Designing a minibinder against Cas2

The target is the bacterial CRISPR-associated endoribonuclease Cas2.

Target sequence: MFIVITYDVVEDDRRTRLSKMLCDFGRRVQKSVFECVLTEKQYLDLKARLDRQIDHEVDTIRYYHLCQRCVPAVEFTGTGTGPEDETDGVIIV

Starting binder sequence: SRARRQELLRLVARLRQIVSSLIRRGYSEGLEAEAYRILQRMKELGFMDPVYEMVMNKFLAKVRNGEKLSEDDKNLVNAAVDQMQRDVDYMPN

Backbone model:
């Protein structure tokens, strides 16, 4: 499954621990944005771990489930990587 | 709202009982039908992650077909129910 995970975590130490954890599950494409390819088991494990790391009063996490055909339609501009290729920064938008 | 949250708590609690019974005793048409009604009701309330639905549908199909449930099968469906419980616990009032 292809899942884009974005977060807004207020406290610096929590944010760092969360990003380190996410590096084990996916590719960092922006400061607080990860692209992950996960099994159902990995997704449920990750979601449980993220729930334990955040302060539910002030932090937020968003999970965007992309169907397989929608992944190639992701576009971006500037320096960075697309979901399929790290050299994909030449996409015209 | 408190009423929507209380309904979701009841639905998740009942779904856990159904899952436990199907694991111990095998297929029941009545329990299967009730499980699908619960999933549909949670979806109508805006409270159904696609992965939870996928895990539940695979579990119910295996039980209906008389397939032997591995420990991974049991752990996966229970993890989905656990995550449903956490989602309800953390929903905004």
């Amino acid at each position: 499954m292809f899942i884009v995970i974005t977060y807004d975590v207020v406290e610096d130490d929590r944010r760092t621990r969360l990003s380190k954890m996410l590096c084990d599950f996916g590719r960092r494409v922006q400061k607080s944005v990860f692209e992950c390819v996960l099994t159902e088991k990995q997704y449920l494990d990750l979601k449980a771990r993220l729930d334990r790391q955040i302060d539910h009063e002030v932090d937020t996490i968003r999970y965007y489930h992309l169907c397989q055909r929608c992944v190639p339609a992701v576009e971006f501009t500037g320096t960075g990587t697309g979901p399929e290729d790290e050299t994909d920064g030449v996409i015209i938008v | 709202s408190r009423a929507r949250r209380q309904e979701l708590l009841r639905l998740v609690a009942r779904l856990r009982q159904i899952v436990s019974s199907l694991i111990r005793r095998g297929y029941s048409e009545g329990l299967e039908a009730e499980a699908y009604r619960i999933l549909q009701r949670m979806k109508e309330l805006g409270f159904m992650d696609p992965v939870y639905e996928m895990v539940m549908n695979k579990f119910l199909a295996k039980v209906r077909n008389g397939e032997k449930l591995s420990e991974d099968d049991k752990n996966l469906v229970n993890a989905a129910v656990d995550q449903m419980q956490r989602d309800v616990d953390y929903m905004p009032n």

All structures here are modeled, so every effect on binding is a prediction rather than a measurement.

What does K58D/L76R do to the starting binder, the first incumbent? Binder K58 forms a salt bridge with target E40, and L76 rests against target E40 and K41. The variant scores far below the incumbent, and no reliable binding pose emerges. Aspartate probably repels E40, while arginine brings positive charge toward K41.

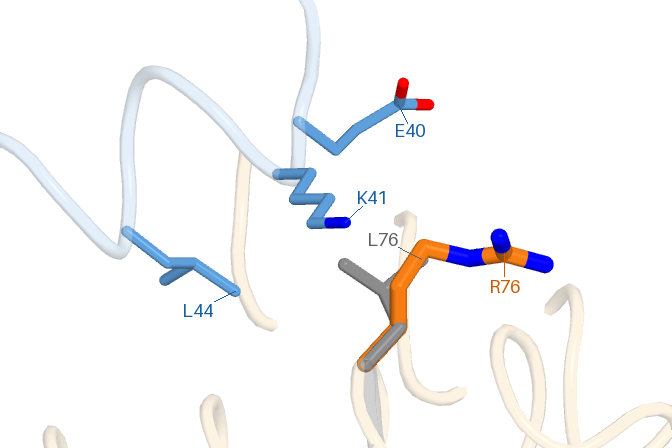
L76R is overlaid on the incumbent's pose near E40, K41 and L44, with the old side chain gray, the new one orange and target residues blue. In every panel, a dashed line is a polar contact in that particular model; the description keeps to bonds found in a majority of the models.

How does K68P/Y90F compare? Binder K68 lies in a loop without lasting target contact, while Y90 lies against target D51 and H56. The predicted effect is strongly negative, leaving the placement uncertain. Phenylalanine removes a hydroxyl beside polar residues, but proline may also distort the loop.

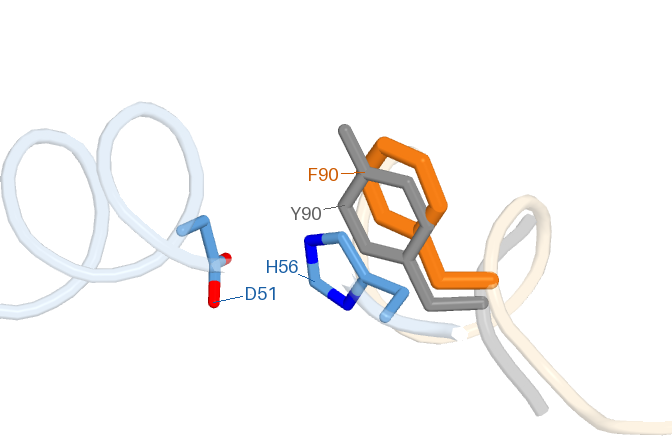
Y90F is overlaid on the incumbent's pose near target D51 and H56.

What follows from D49N/Y52Q? Binder D49 touches and hydrogen-bonds to target Y43 and pairs with K47's charge. Binder Y52 covers target L44 and hydrogen-bonds to K47. The variant underperforms badly in silico and has no dependable pose. The likely costs are the lost negative charge and the lost aromatic cover over L44.

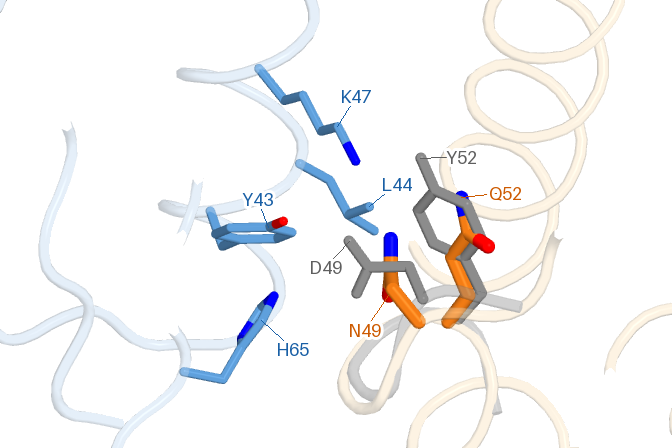
D49N and Y52Q are overlaid on the incumbent's pose near target Y43, L44, K47 and H65.

And D49N/Y52R/A79P? The binder's D49 and Y52 both hold target K47, and its A79, in helix 4, grazes target L44. This set is expected to hurt greatly, and the model cannot place the binder with confidence. Arginine may repel K47 just as the neighboring acid disappears, and proline tends to break helices.

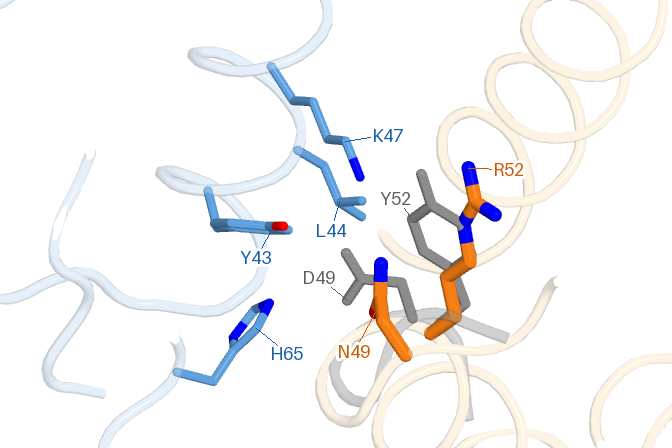
D49N and Y52R are overlaid on the incumbent's pose near target Y43, L44, K47 and H65.

Where does D49Q/Q83D/Y90S land? Binder D49 engages target Y43 and K47, Q83 leans on target K47 and hydrogen-bonds to D51, and Y90 meets target D51 and H56. It scores far below the incumbent, without a settled pose. Plausibly, glutamine gives up the salt bridge, aspartate repels D51, and serine is too short to reach H56.

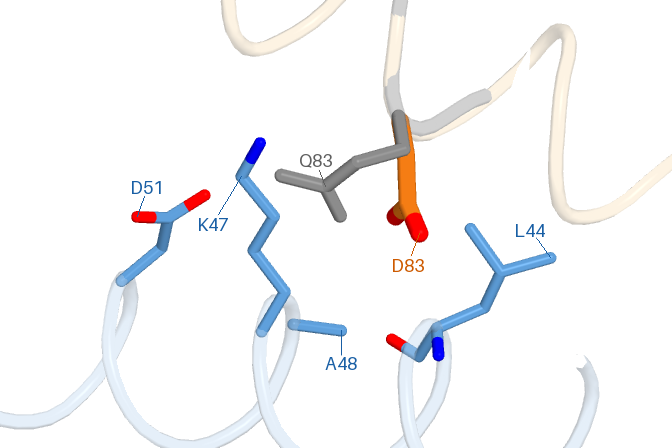
Q83D is overlaid on the incumbent's pose near target L44, K47, A48 and D51.

What is the effect of L76Y/R86W? Binder L76 sits against target E40 and K41, and R86 brushes target A48 and D51. The predicted effect is heavily negative, and no trustworthy complex forms. The rings may crowd helix 4 away from the target, and tryptophan also removes a positive charge near D51.

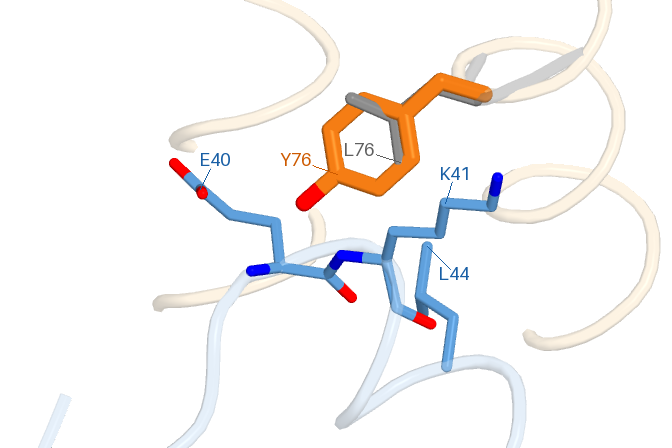
L76Y is overlaid on the incumbent's pose near target E40, K41 and L44.

How does P50K/R86H/Y90L fare? Binder P50 rests on target H65, R86 skims target A48 and D51, and Y90 contacts target D51 and H56. The variant underperforms by a wide margin in silico, with its pose unresolved. Proline may be needed to shape the start of helix 3, and leucine offers no hydrogen bond to its polar neighbors.

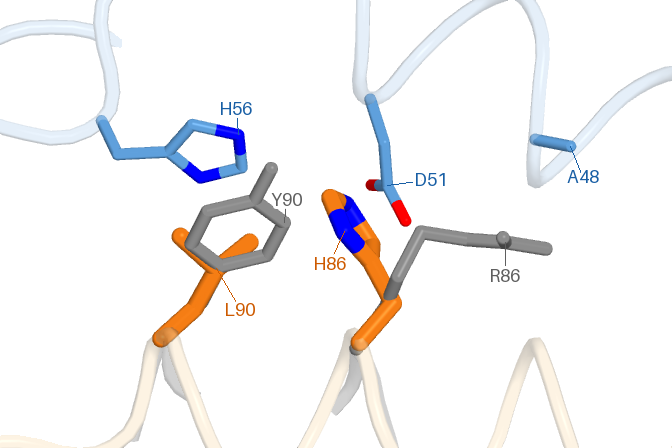
Y90L and R86H are overlaid on the incumbent's pose near target A48, D51 and H56.

What about V55E/L76V? Binder V55 and L76 both touch target E40, and L76 also reaches K41. The pair is expected to hurt severely and yields no convincing pose. Glutamate likely clashes with E40's charge, while valine has less reach than leucine and suits helices less well.

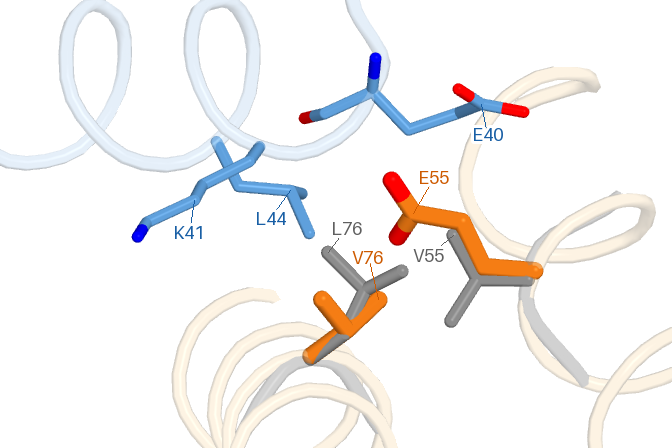
L76V and V55E are overlaid on the incumbent's pose near target E40, K41 and L44.

What comes of V51S/V55F? Binder V51 nestles among target M1, E40, Y43 and L44, with V55 against target E40. The variant scores far below the incumbent, and its docking is uncertain. Serine probably leaves a largely nonpolar pocket underfilled, and phenylalanine may be too bulky next door.

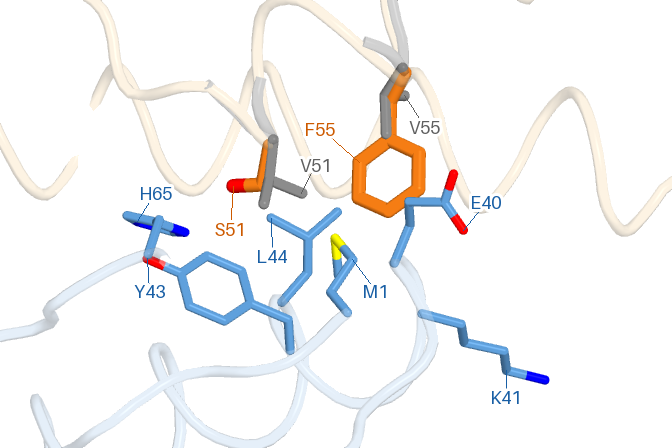
V51S and V55F are overlaid on the incumbent's pose near target M1, E40, K41, Y43, L44 and H65.

How does K58R/N75E compare? Binder K58 pairs with target E40, while N75 has no regular partner on the target. The variant outperforms the starting binder in silico and becomes the incumbent. R58 keeps the salt bridge and E75 lightly touches target K41, although binder V51 loses contact with target L44. Matching both target charges may explain the gain, but neither replacement is tested alone.

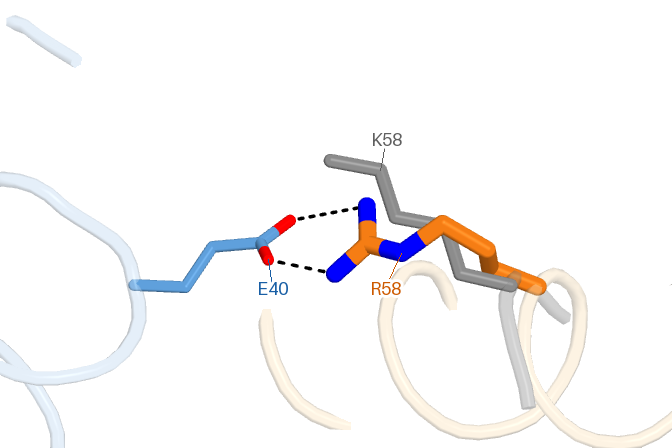
K58R is shown with target E40.

What does D49E/V51Y/Q83Y do? Binder D49 holds target Y43 and K47, V51 fits against target M1, E40 and Y43, and Q83 meets target K47 and D51. The predicted effect is sharply negative, with no credible pose. Tyrosine may overfill valine's pocket, and glutamate, though still acidic, may be too long to keep aspartate's bonds.

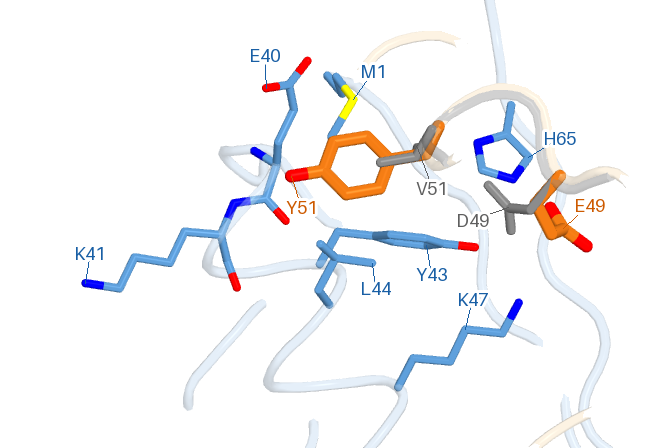
V51Y and D49E are overlaid on the incumbent's pose near target M1, E40, K41, Y43, L44, K47 and H65.

Where does Q83N/D87E/Y90N land? In the incumbent, Q83 touches target K47 and hydrogen-bonds to D51, D87 sits near that same acid, and Y90 lies on target D51 and H56. The variant scores above the incumbent and replaces it. N83 hydrogen-bonds to the backbone of target L44, E87 forms a salt bridge with K47, and N90 touches and hydrogen-bonds to H56. Binder Y52 gains packing against target K47, as does L76 against target L44, though binder R86 nears the like-charged target R52. Shorter amides and a longer acid may together seat helix 4 more snugly.

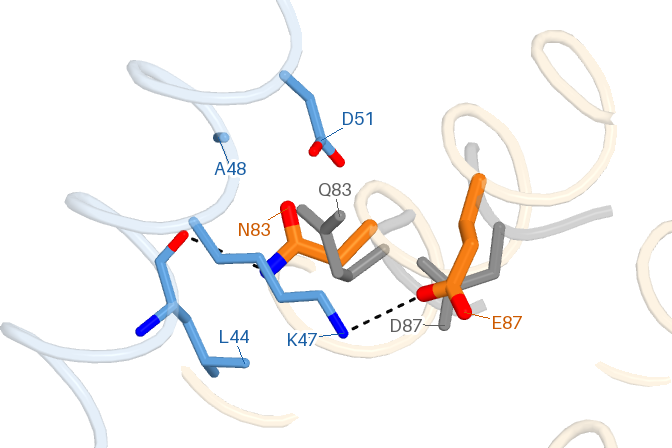
Q83N and D87E are shown with target L44, K47, A48 and D51.

What follows from G30E/N83Q/N90Y? Binder G30 has no lasting target contact, while N83 and N90 hydrogen-bond to the target's L44 backbone and H56, respectively. The variant underperforms the incumbent in silico. E30 finds no partner, Q83 returns to target K47 and D51, and Y90 returns to D51 and H56. The recently gained packing by binder Y52 and L76 disappears, suggesting that one or both asparagines support the closer fit.

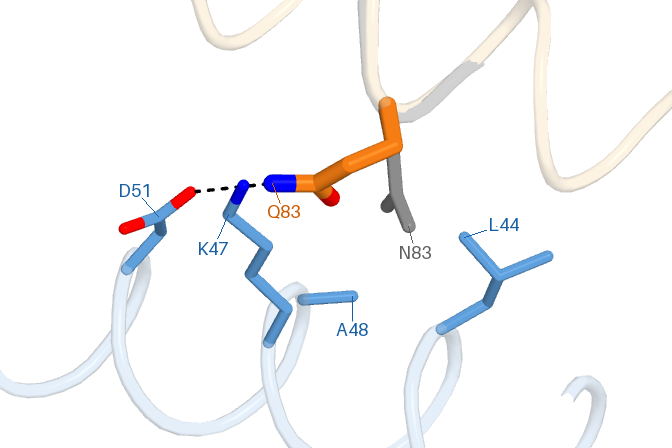
N83Q is shown with target L44, K47, A48 and D51.

How does Q17E/V63L/A80V fare? Binder Q17 and V63 make no steady contact with the target, and A80 only grazes target L44. The predicted effect is positive, and this variant takes over as the incumbent. V80 now packs against L44, while E17 and L63 remain unpartnered. Binder V51 loses target E40, and L76 loses target L44. Fuller nonpolar contact from valine is a plausible cause, though the other replacements could act through the binder's fold.

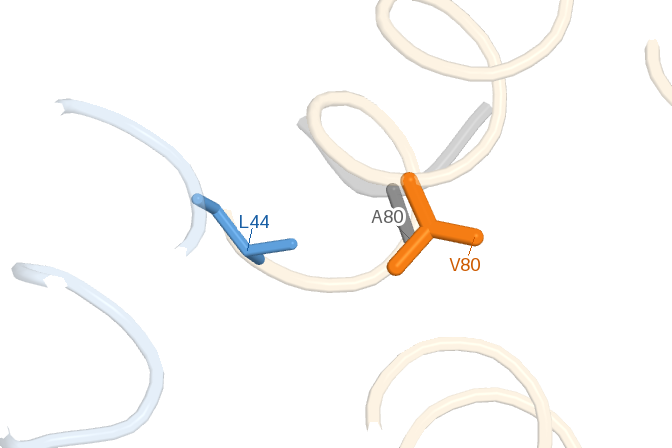
A80V is shown with target L44.

What about V51T/N83S/E87Q? Binder V51 contacts target M1 and Y43, N83 bonds to the target's L44 backbone, and E87 pairs with target K47 while lying near D51. These replacements are expected to hurt greatly, and no firm pose is found. Threonine adds polarity to a greasy site, serine may fall short of the backbone, and glutamine gives up the salt bridge, so any of them could be responsible.

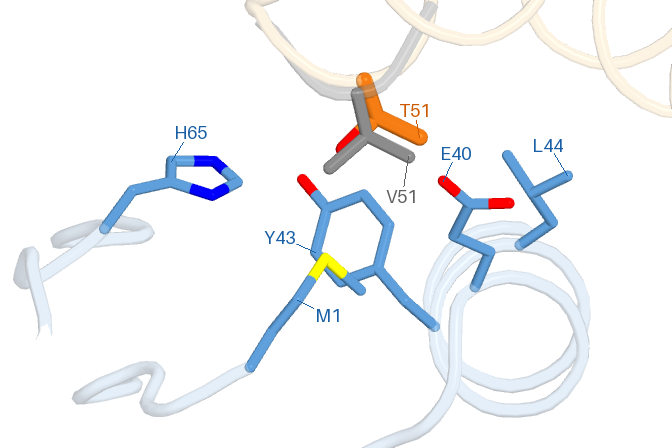
V51T is overlaid on the incumbent's pose near target M1, E40, Y43, L44 and H65.

What comes of K62R/N83Q? Binder K62 has no persistent target contact, and N83 hydrogen-bonds to the backbone of target L44. The variant scores far below the incumbent and lacks a reliable pose. Glutamine may be too long for that bond, but earlier designs dock with Q83, so the contacts do not explain the size of the drop, and K62R may contribute.

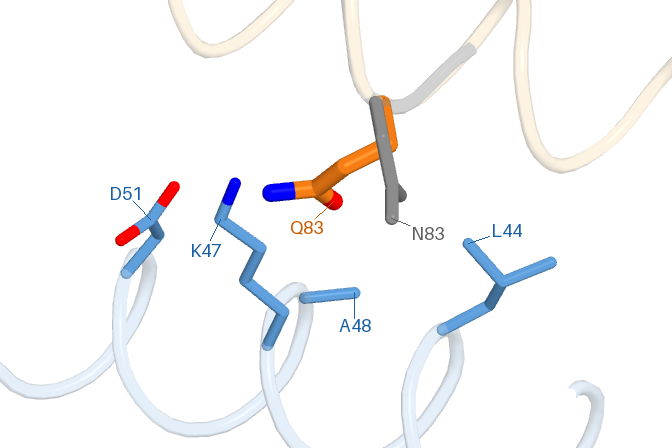
N83Q is overlaid on the incumbent's pose near target L44, K47, A48 and D51.

What is the effect of G30E/A61E/N93Q? None of these binder residues, in helix 2, helix 3 and the tail, touches the target consistently. The variant scores about level with the incumbent, which stays. The new side chains also find no partners, which probably explains the neutral result and suggests that G30E mattered little in the earlier G30E/N83Q/N90Y variant.

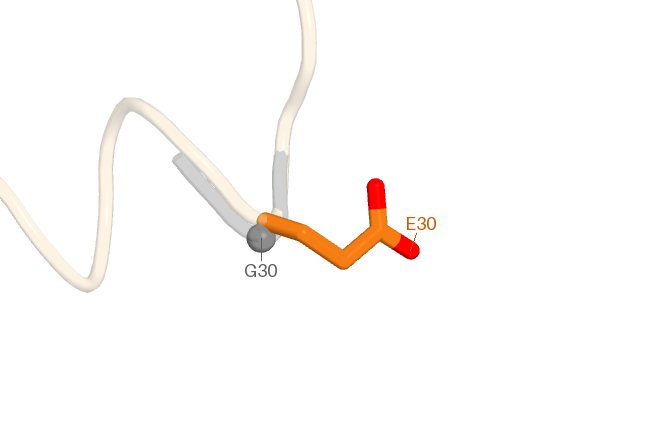
G30E is shown, with no target residue close enough to draw.

The best design overall carries K58R/N75E, Q83N/D87E/Y90N and Q17E/V63L/A80V. It far outperforms the starting binder in silico, and its interface is predicted with confidence.

Final binder sequence: SRARRQELLRLVARLREIVSSLIRRGYSEGLEAEAYRILQRMKELGFMDPVYEMVMNRFLAKLRNGEKLSEDDKELVNAVVDNMQREVDNMPN

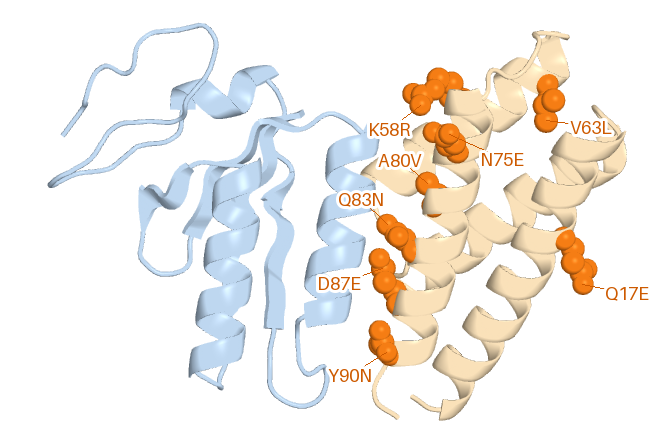
The final complex is shown with the target pale blue, the binder pale orange and the side chains that differ from the start as orange spheres.

The predictions favor a binder that lays helices 3 and 4 along the target helix spanning E40 to R52. Compact nonpolar side chains suit the center: binder V51 against target M1 and Y43, P50 against H65, and A79 and V80 against L44. Binder Y52 adds aromatic cover over target L44 and a hydrogen bond to K47, while L76 packs against target E40 and K41.

Around that center, the models favor complementary charges. In the final complex, binder R58 pairs with target E40, E75 with K41, D49 and E87 with K47, and R86 with D51. Short amides are favored at binder positions 83 and 90, where asparagines bond to the target's L44 backbone and H56.

The predictions argue against acids facing target E40, loss of the acids beside K47, polar or bulky residues at binder position 51, large rings at 55 or 76, proline within helix 4, and a return to glutamine at 83. Because every variant combines replacements, these preferences are inferences from groups of changes.